# Refining a minibinder against ribosomal protein uL10

The target is uL10, a protein of the large subunit of the bacterial ribosome. Its binding site is formed mostly by helices, with a stretch of strand and a few loops, and mixes hydrophobic side chains with charged ones.

Target sequence: MRLAITRQRKEELVAKYTEELQQSSAVFLTRYQGLSVNEVNALRKKLREADSSFAVVKNTLMKRALEATNLTGIDDLLEGPVGVSFVHGDPPPAAKVLAEFAKETKVLEIKGGLLGENFLDEAAVKDLAELPPMDVLRAQLLGLISAPATQIAGVVASGVRQVVNVVHAYADSGEGEAAAA

The starting binder has 73 residues and meets the target through two helices: GISKKEKKAIKKLIKKAEELIEEIEALMKEARKEEHPDSDDARELEAEINQAMLMLMITLKKLKKVMKKIAKQ

In silico complex, binder last:
């Protein structure tokens, strides 16, 4: 009886995590250990305001839920006590809550996350936190995307080539330019 | 100059940015075909577009950081 109940409860948790993953636009993994009760409560409240939830997960069961949803890249981050933020709304506000708490408390550590199926390391989560609201971002990008396909390809290729050309010019002329300077 | 490792990382980021722009274009084309903007299909397309836009911005931020680091060398 006890083993059957324990197995059934594990299956219920895996199903719960699976549902949360399916309903989430992003998930962020944190080391929350060392936060006071008041700080955890404040974090939960601010994440809720960003249309997100926070859960301390059982790592092995969370790994099973990730497998069930074909999500990869964060299994190695599920080590030790991990808090997971399940983002149901726009990801940048939720990432900003975590980045601000990490800065203010100096205890909360962002381990990384997923944006859809894409792996994000700690630096990427912090970059995400700095992005403007989605409607502003969409307006900025719609100007680029609404152009003819040939023009968009040219703008992207030109920007990419400009970066590559700067890198190549630096590498090729470094020794010669040093002599001139 | 820049290391072989740095040059490879830059090329990888550029390729990812190009792929994301193409993905966004394709998804927006599919979204324009959708007859019912409140349908589950329309919401899924919007979610995919939003995810690709966010990934593009993160990728561009990574490129900016790499270029700043190279400029300091």
């Amino acid at each position: 009886m006890r083993l059957a109940i324990t197995r059934q409860r594990k299956e219920e948790l895996v199903a719960k995590y699976t549902e949360e993953l399916q309903q989430s636009s992003a998930v962020f993994l944190t080391r929350y250990q060392g936060l006071s009760v008041n700080e955890v409560n404040a974090l939960r409240k601010k994440l809720r305001e960003a249309d997100s939830s926070f859960a301390v997960v059982k790592n092995t069961l969370m790994k099973r839920a990730l497998e069930a949803t074909n999500l990869t890249g964060i299994d190695d981050l599920l080590e030790g006590p991990v808090g997971v933020s399940f983002v149901h709304g726009d990801p940048p506000p939720a990432a900003k809550v975590l980045a601000e708490f990490a800065k203010e408390t100096k205890v909360l550590e962002i381990k990384g996350g997923l944006l859809g199926e894409n792996f994000l390391d700690e630096a990427a989560v912090k970059d995400l936190a700095e992005l403007p609201p989605m409607d502003v971002l969409r307006a900025q990008l719609l100007g680029l995307i609404s152009a003819p396909a040939t023009q968009i390809a040219g703008v992207v290729a030109s920007g990419v080539r400009q970066v590559v050309n700067v890198v190549h010019a630096y590498a090729d002329s470094g020794e010669g330019e040093a002599a001139a300077a | 100059g820049i290391s072989k490792k740095e040059k490879k990382a830059i090329k990888k980021l550029i390729k990812k940015a190009e792929e994301l722009i193409e993905e966004i274009e394709a998804l927006m084309k599919e979204a324009r075909k959708e007859e019912h903007p409140d349908s589950d299909d329309a919401r899924e397309l919007e979610a995919e577009i939003n995810q690709a836009m966010l990934m593009l911005m993160i990728t561009l931020k990574k490129l900016k950081k790499v270029m700043k680091k190279i400029a300091k060398q």

All structures and outcomes here are computed, and none has been checked by experiment. Replacements are always in the binder, and each mutant is built from and compared with the current lead, the best design so far.

## K65R

Binder K65, on helix 2, forms a salt bridge with target D127. Is K65R predicted to be beneficial, detrimental or neutral?

Beneficial, and this mutant becomes the current lead. R65 keeps the bridge to D127. Arginine's broad guanidinium group may pair with the carboxylate more favorably than lysine's amine does.

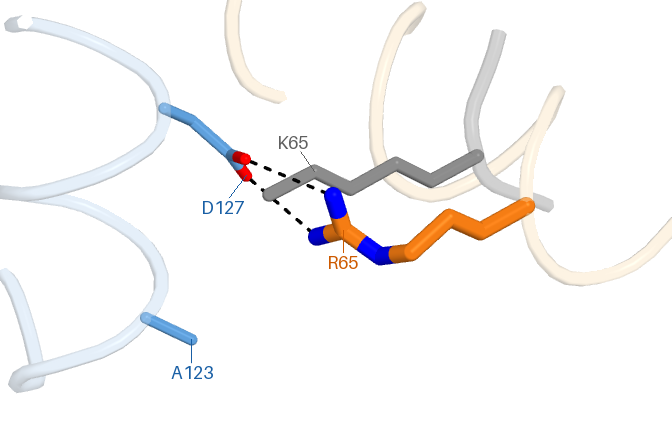
K65R beside target A123 and D127, with the old side chain gray, the new one orange and target residues blue. The close-ups each come from a single predicted structure, whose polar contacts are dashed; the text goes by what most predictions agree on, which may be fewer bonds.

## K7S, R32A and Q51M

On helix 1, K7 grazes target G174 and E175, and R32 grazes target A149 and T150. On helix 2, Q51 rests against target L115. Is this mutant a predicted upgrade?

No, more of a sidegrade, so the lead stays. S7 brushes target V167, A32 has no lasting contact, and M51 still meets L115. The lost contacts were probably too marginal to matter.

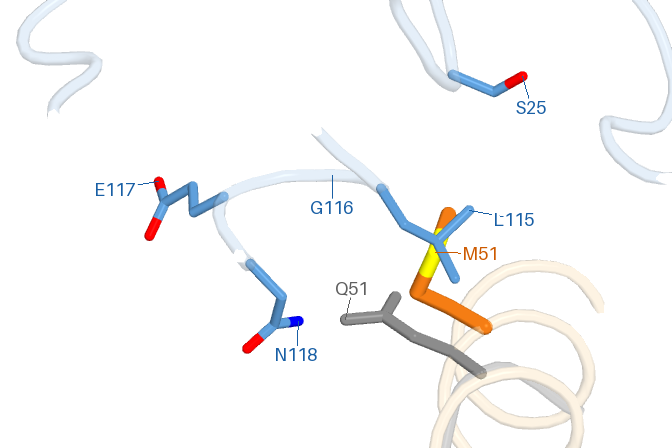
Q51M with target S25, L115, G116, E117 and N118.

## R65I

Binder R65 supplies the salt bridge to target D127. Which way does predicted binding move with isoleucine there?

Sharply downward, and R65 is kept. I65 makes no stable contact with the target. Short and uncharged, it cannot pair with aspartate, which suggests that this position needs both reach and positive charge.

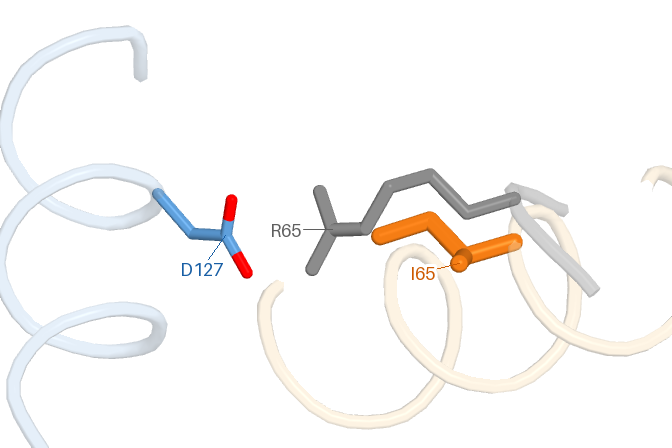
R65I with target D127.

## K7R, L54Q, K61I and M67Q

K7 skims target G174 and E175. On helix 2, L54 nestles among target P91, P92, L115, L128 and M134. K61 lies against target D127 and L131 and bridges to E130, while M67 touches target V167 and Y170. Is this mutant predicted to be the better binder?

No, it is predicted to be far worse and is dropped. It cannot be placed reliably on the target. A polar glutamine in the hydrophobic pocket of L54 is a likely cause, though the other replacements may contribute.

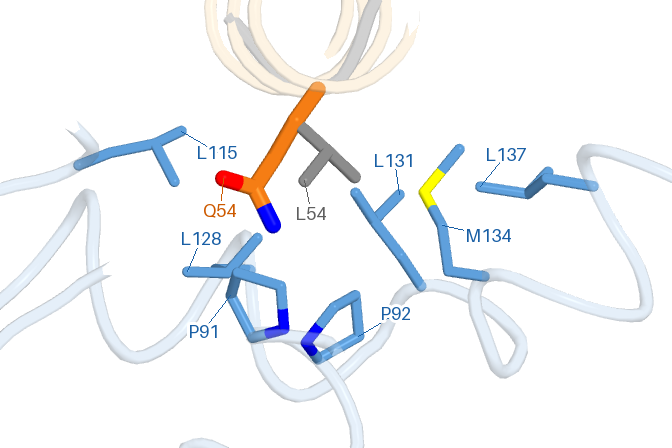
L54Q, laid onto the earlier design's pose, with target P91, P92, L115, L128, L131, M134 and L137.

## I14V, A17L, M55F and I58V

On helix 1, I14 contacts target V164 and V167, and A17 just reaches target V160. On helix 2, M55 covers target L115, N118 and L120, and I58 covers target A124, D127 and L128. If you were ordering this mutant, should you expect better or worse binding?

Much worse, by prediction, so the lead stands. The binder shifts, V14 meets target V160 and V164, and L17 has no regular partner. F55 and V58 keep their predecessors' neighbors, so the contacts explain little. A rigid ring and a shorter branch may fit the same surfaces less snugly.

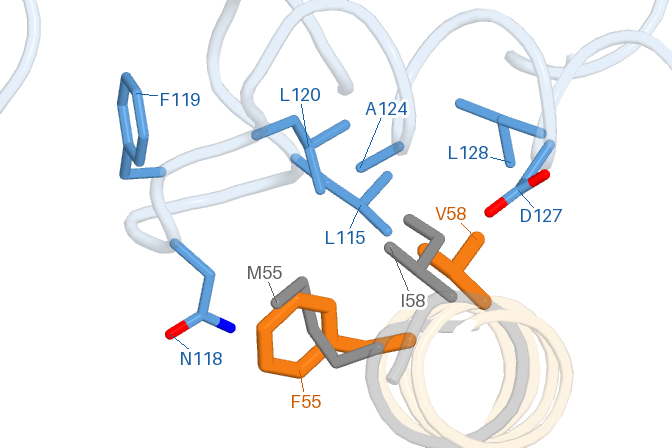
I58V and M55F with target L115, N118, F119, L120, A124, D127 and L128.

## E25F, L56Y, L60W and R65N

E25, on helix 1, touches target A153. On helix 2, L56 and L60 both lean on target V160, and R65 pairs with target D127. Do these replacements strengthen predicted binding?

No, it weakens greatly, and the mutant is discarded. The pose changes and none of the new side chains holds a contact, although binder M53 gains target L137. Losing the D127 bridge fits the R65I result, but the added aromatic bulk could also be responsible.

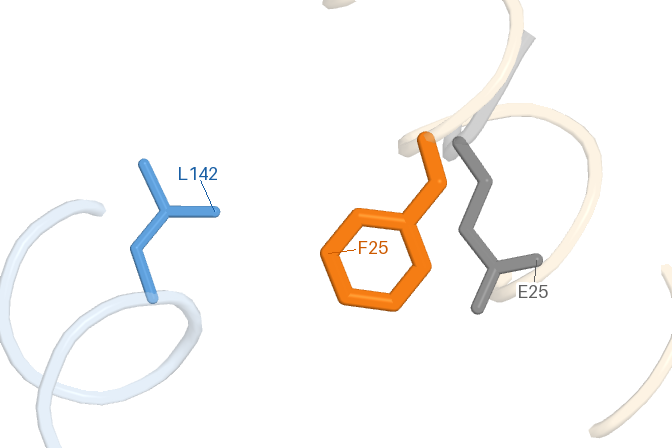
E25F near target L142, with the old binder laid onto the new pose.

## E18Y, M67Y and I70R

E18, on helix 1, brushes target V164. Late in helix 2, M67 sits against target V167 and Y170, while I70 has no lasting contact. Are these replacements predicted to help, hurt or make no difference?

They make little difference, and the lead is unchanged. Y18 meets target V160, Y67 meets target V166, and R70 lies against target Y170 with a backbone hydrogen bond. These contacts may only make up for those they displace.

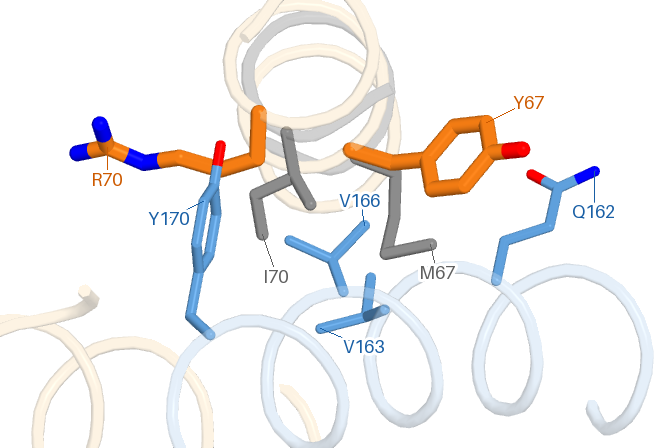
M67Y and I70R with target Q162, V163, V166 and Y170, the old binder laid onto the new pose.

## E18K, E25K and L56Y

Binder E18 lightly touches target V164, E25 rests on target A153, and L56 on target V160. Does this combination come out as an upgrade in the prediction?

Yes, and it becomes the current lead. The binder settles differently: K18 has no steady partner, K25 lies against target I145, and Y56 against target L141. Binder M28 also gains target L142, and M53 gains target L137.

Fuller coverage of this hydrophobic stretch plausibly explains the gain, though no single replacement can be credited. L56Y also appeared in a much poorer mutant, so its company may matter.

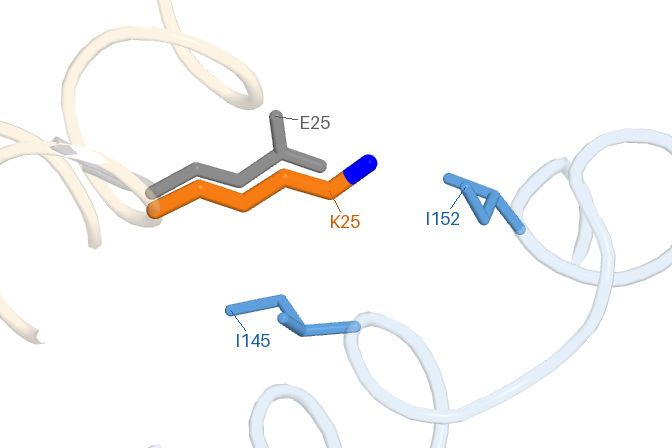
E25K with target I145 and I152, the old binder laid onto the new pose.

## E46Q, L60K, L63V and M67V

All of these lie on helix 2. E46 grazes target R138, L60 now has no stable contact, and L63 and M67 both touch target V167. In which direction does modelled binding go?

Steeply down, so none is kept. Q46 still grazes R138, while K60, V63 and V67 hold no contacts. The pose shifts: binder I14 gains target Y170, but M28 loses target I145 and M53 loses target L137. Valine's short reach and weak helix-forming tendency may both contribute.

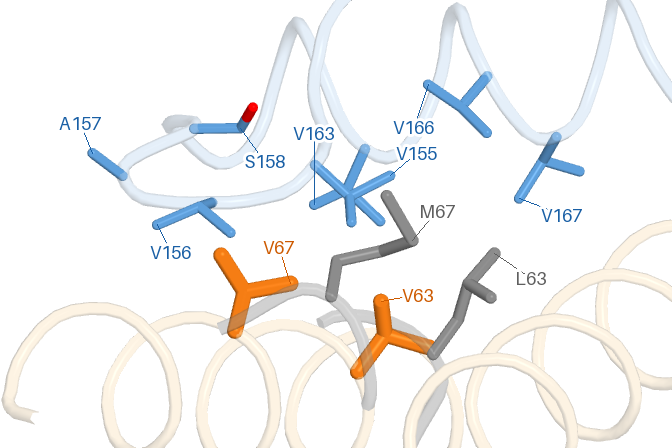
M67V and L63V with target V155, V156, A157, S158, V163, V166 and V167.

## K7Y, M55H, L63I and R65I

Binder K7 skims target Y170, M55 covers target L115, N118 and L120, L63 touches target V167, and R65 bridges to target D127. Is this mutant predicted to outperform the current lead?

No, it falls far behind and is set aside. No dependable binding arrangement emerges. R65I was very costly alone in an earlier lead and may be enough to explain this. Polar histidine between the target's leucines could add to the damage.

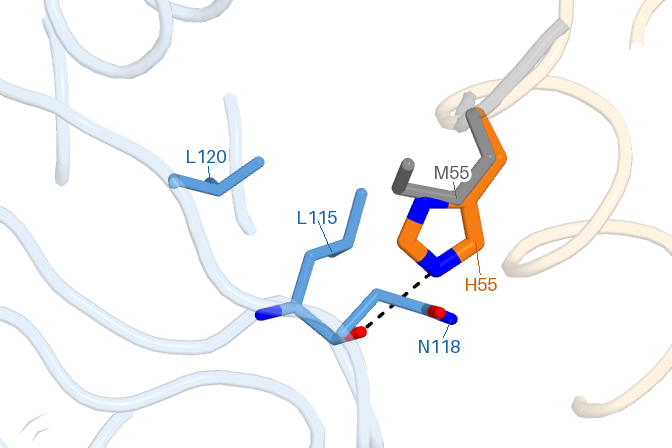
M55H with target L115, N118 and L120.

## I14T, Y56F and K61A

Binder I14 contacts target V167 and A171, and Y56 contacts target L141. K61 lies along target D127 and L131 and bridges to E130. Would you expect an order of this mutant to bind better or worse?

Neither, as predicted binding is about the same, and the lead remains. T14 grazes target V166, F56 keeps L141, and A61 keeps only D127. The pose shifts, separating binder M28 from target I145 and M67 from target V167. The E130 bridge and the tyrosine hydroxyl both appear dispensable, at least in this combination.

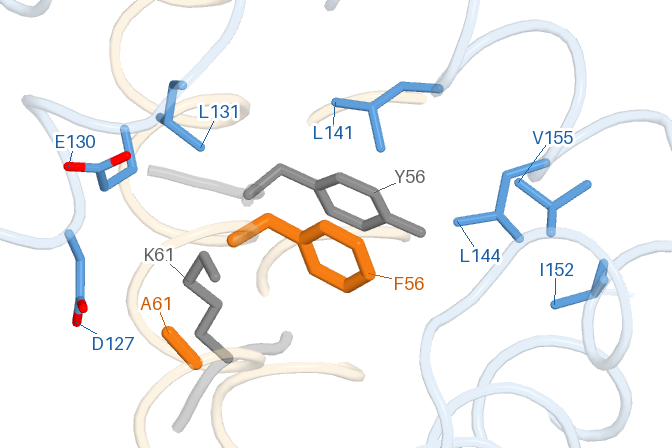
K61A and Y56F with target D127, E130, L131, L141, L144, I152 and V155.

## M28F

M28, on helix 1, sits against target L142 and I145. Does phenylalanine strengthen computed binding?

No, it stays about level, and the lead keeps M28. F28 retains both partners and adds target R138. Binder I14, L63 and K64 gain target Y170, V163 and G159 respectively, while M67 loses target V167. Either large hydrophobic side chain seems to serve here.

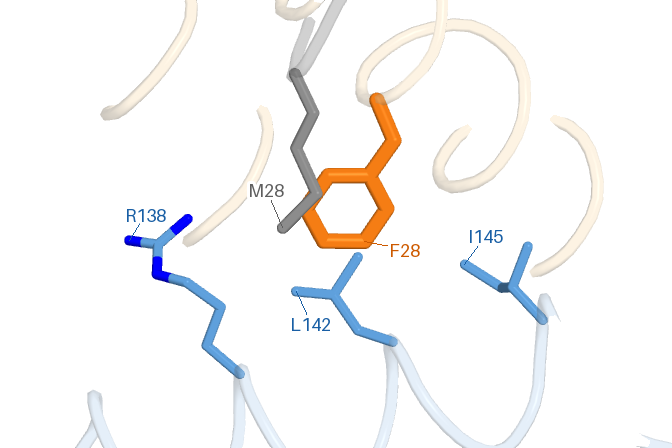
M28F with target R138, L142 and I145.

## N50D

N50, on helix 2, rests on target M134 and hydrogen-bonds to target R138. Would the prediction call N50D beneficial, detrimental or neutral?

Neutral, so N50 stays. The pose shifts, and D50 keeps M134 while forming a salt bridge with R138. The cost of stripping water from a charged group may cancel the added attraction.

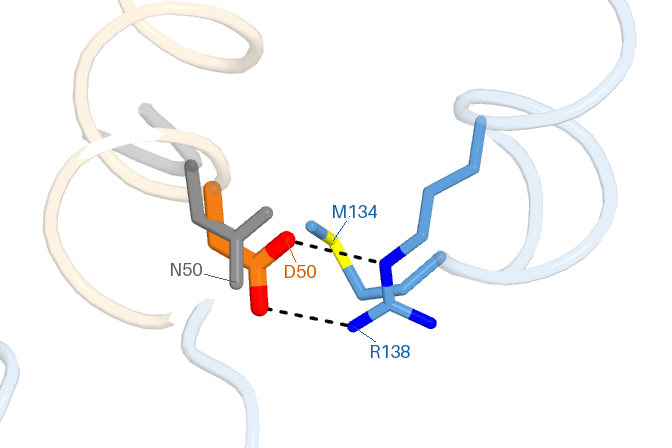
N50D with target M134 and R138.

## A9E, I21F, M28F and Q51E

On helix 1, A9 and I21 make no lasting contact, while M28 touches target L142 and I145. Q51, on helix 2, rests against target L115. Is this an upgrade in predicted binding?

Yes, and the mutant becomes the current lead. E9 stays clear of the target, F21 reaches target L144 and I145, and F28 meets target R138, L142 and I145. E51 keeps L115 and adds a hydrogen bond to target N118. As the pose shifts, binder I14 gains target Y170 and M67 loses target V167.

M28F was neutral alone, so the gain probably comes from the F21 packing, the E51 hydrogen bond or the replacements acting together.

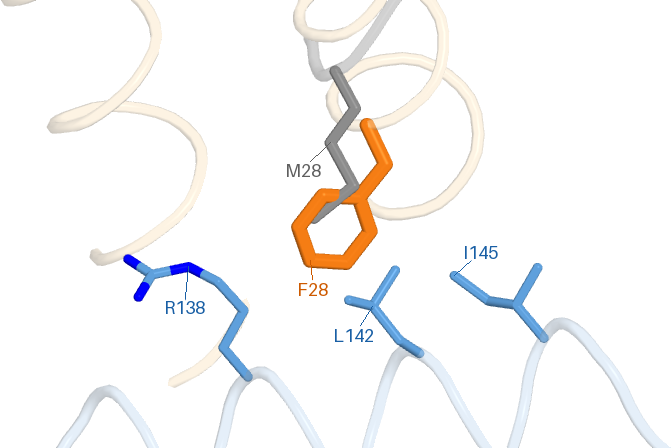
M28F with target R138, L142 and I145.

## I14V, F28L and N50P

Binder I14 touches target V167 and Y170, and F28 covers target R138, L142 and I145. N50 rests on target M134 and hydrogen-bonds to R138. Where does predicted binding move?

Far downward, so the lead holds. V14 keeps only V167, L28 merely brushes target I152 and V156, and P50 keeps M134 without the hydrogen bond. Binder M53 also loses target L137. Proline probably distorts helix 2, and leucine may fit poorly where methionine and phenylalanine both work, but these effects cannot be separated.

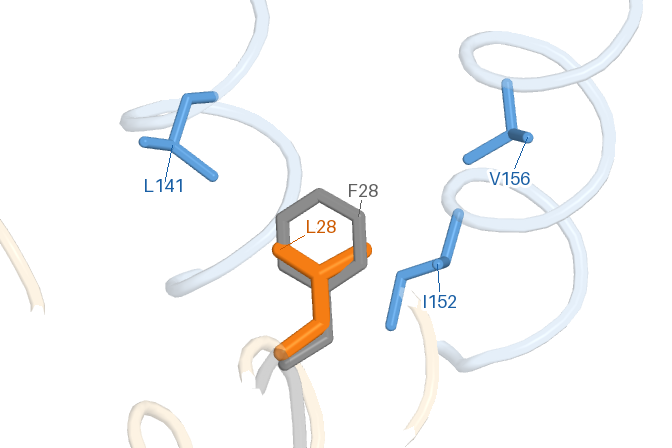
F28L with target L141, I152 and V156, the old binder laid onto the new pose.

## The resulting design

The best design overall carries A9E, E18K, I21F, E25K, M28F, Q51E, L56Y and K65R. It is predicted to bind far better than the starting binder, with a confidently modelled interface.

Its sequence is: GISKKEKKEIKKLIKKAKELFEEIKALFKEARKEEHPDSDDARELEAEINEAMLMYMITLKKLKRVMKKIAKQ

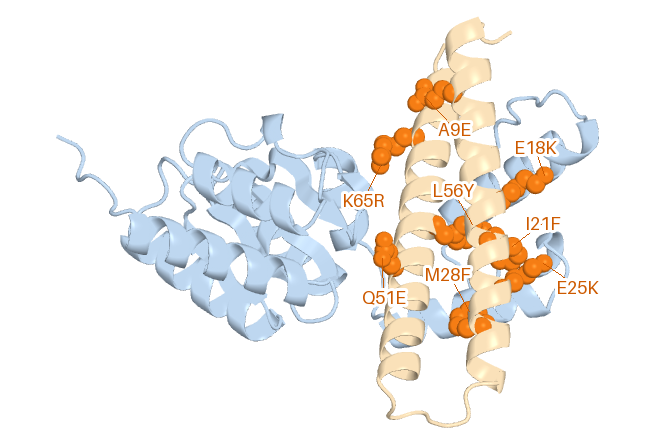
The final complex, with the target pale blue, the binder pale orange and the side chains that differ from the start as orange spheres.

## What this target wants

The predictions favor a hydrophobic core on binder helix 2. L54 fills the pocket around target P91, P92 and L128, M55 covers target L115 and L120, and I58 meets target A124 and L128. M53 and M57 lie against target L137, and an aromatic residue at 56 meets target L141. On helix 1, they favor F21 and a large hydrophobic residue at 28, covering target L142, L144 and I145.

Among polar contacts, the clearest preference is a long, positive side chain at binder position 65 facing target D127, with arginine ahead of lysine. Position 50 accepts asparagine or aspartate toward target R138, and E51 offers a hydrogen bond to target N118. Binder positions 7, 32, 61 and 70 appear more forgiving.

The predictions argue most directly against losing the D127 salt bridge. On the weaker evidence of combined replacements, they also disfavor polar residues at 54 or 55, reshaping the side chains at 55 and 58, shortening both 63 and 67, and placing proline within helix 2.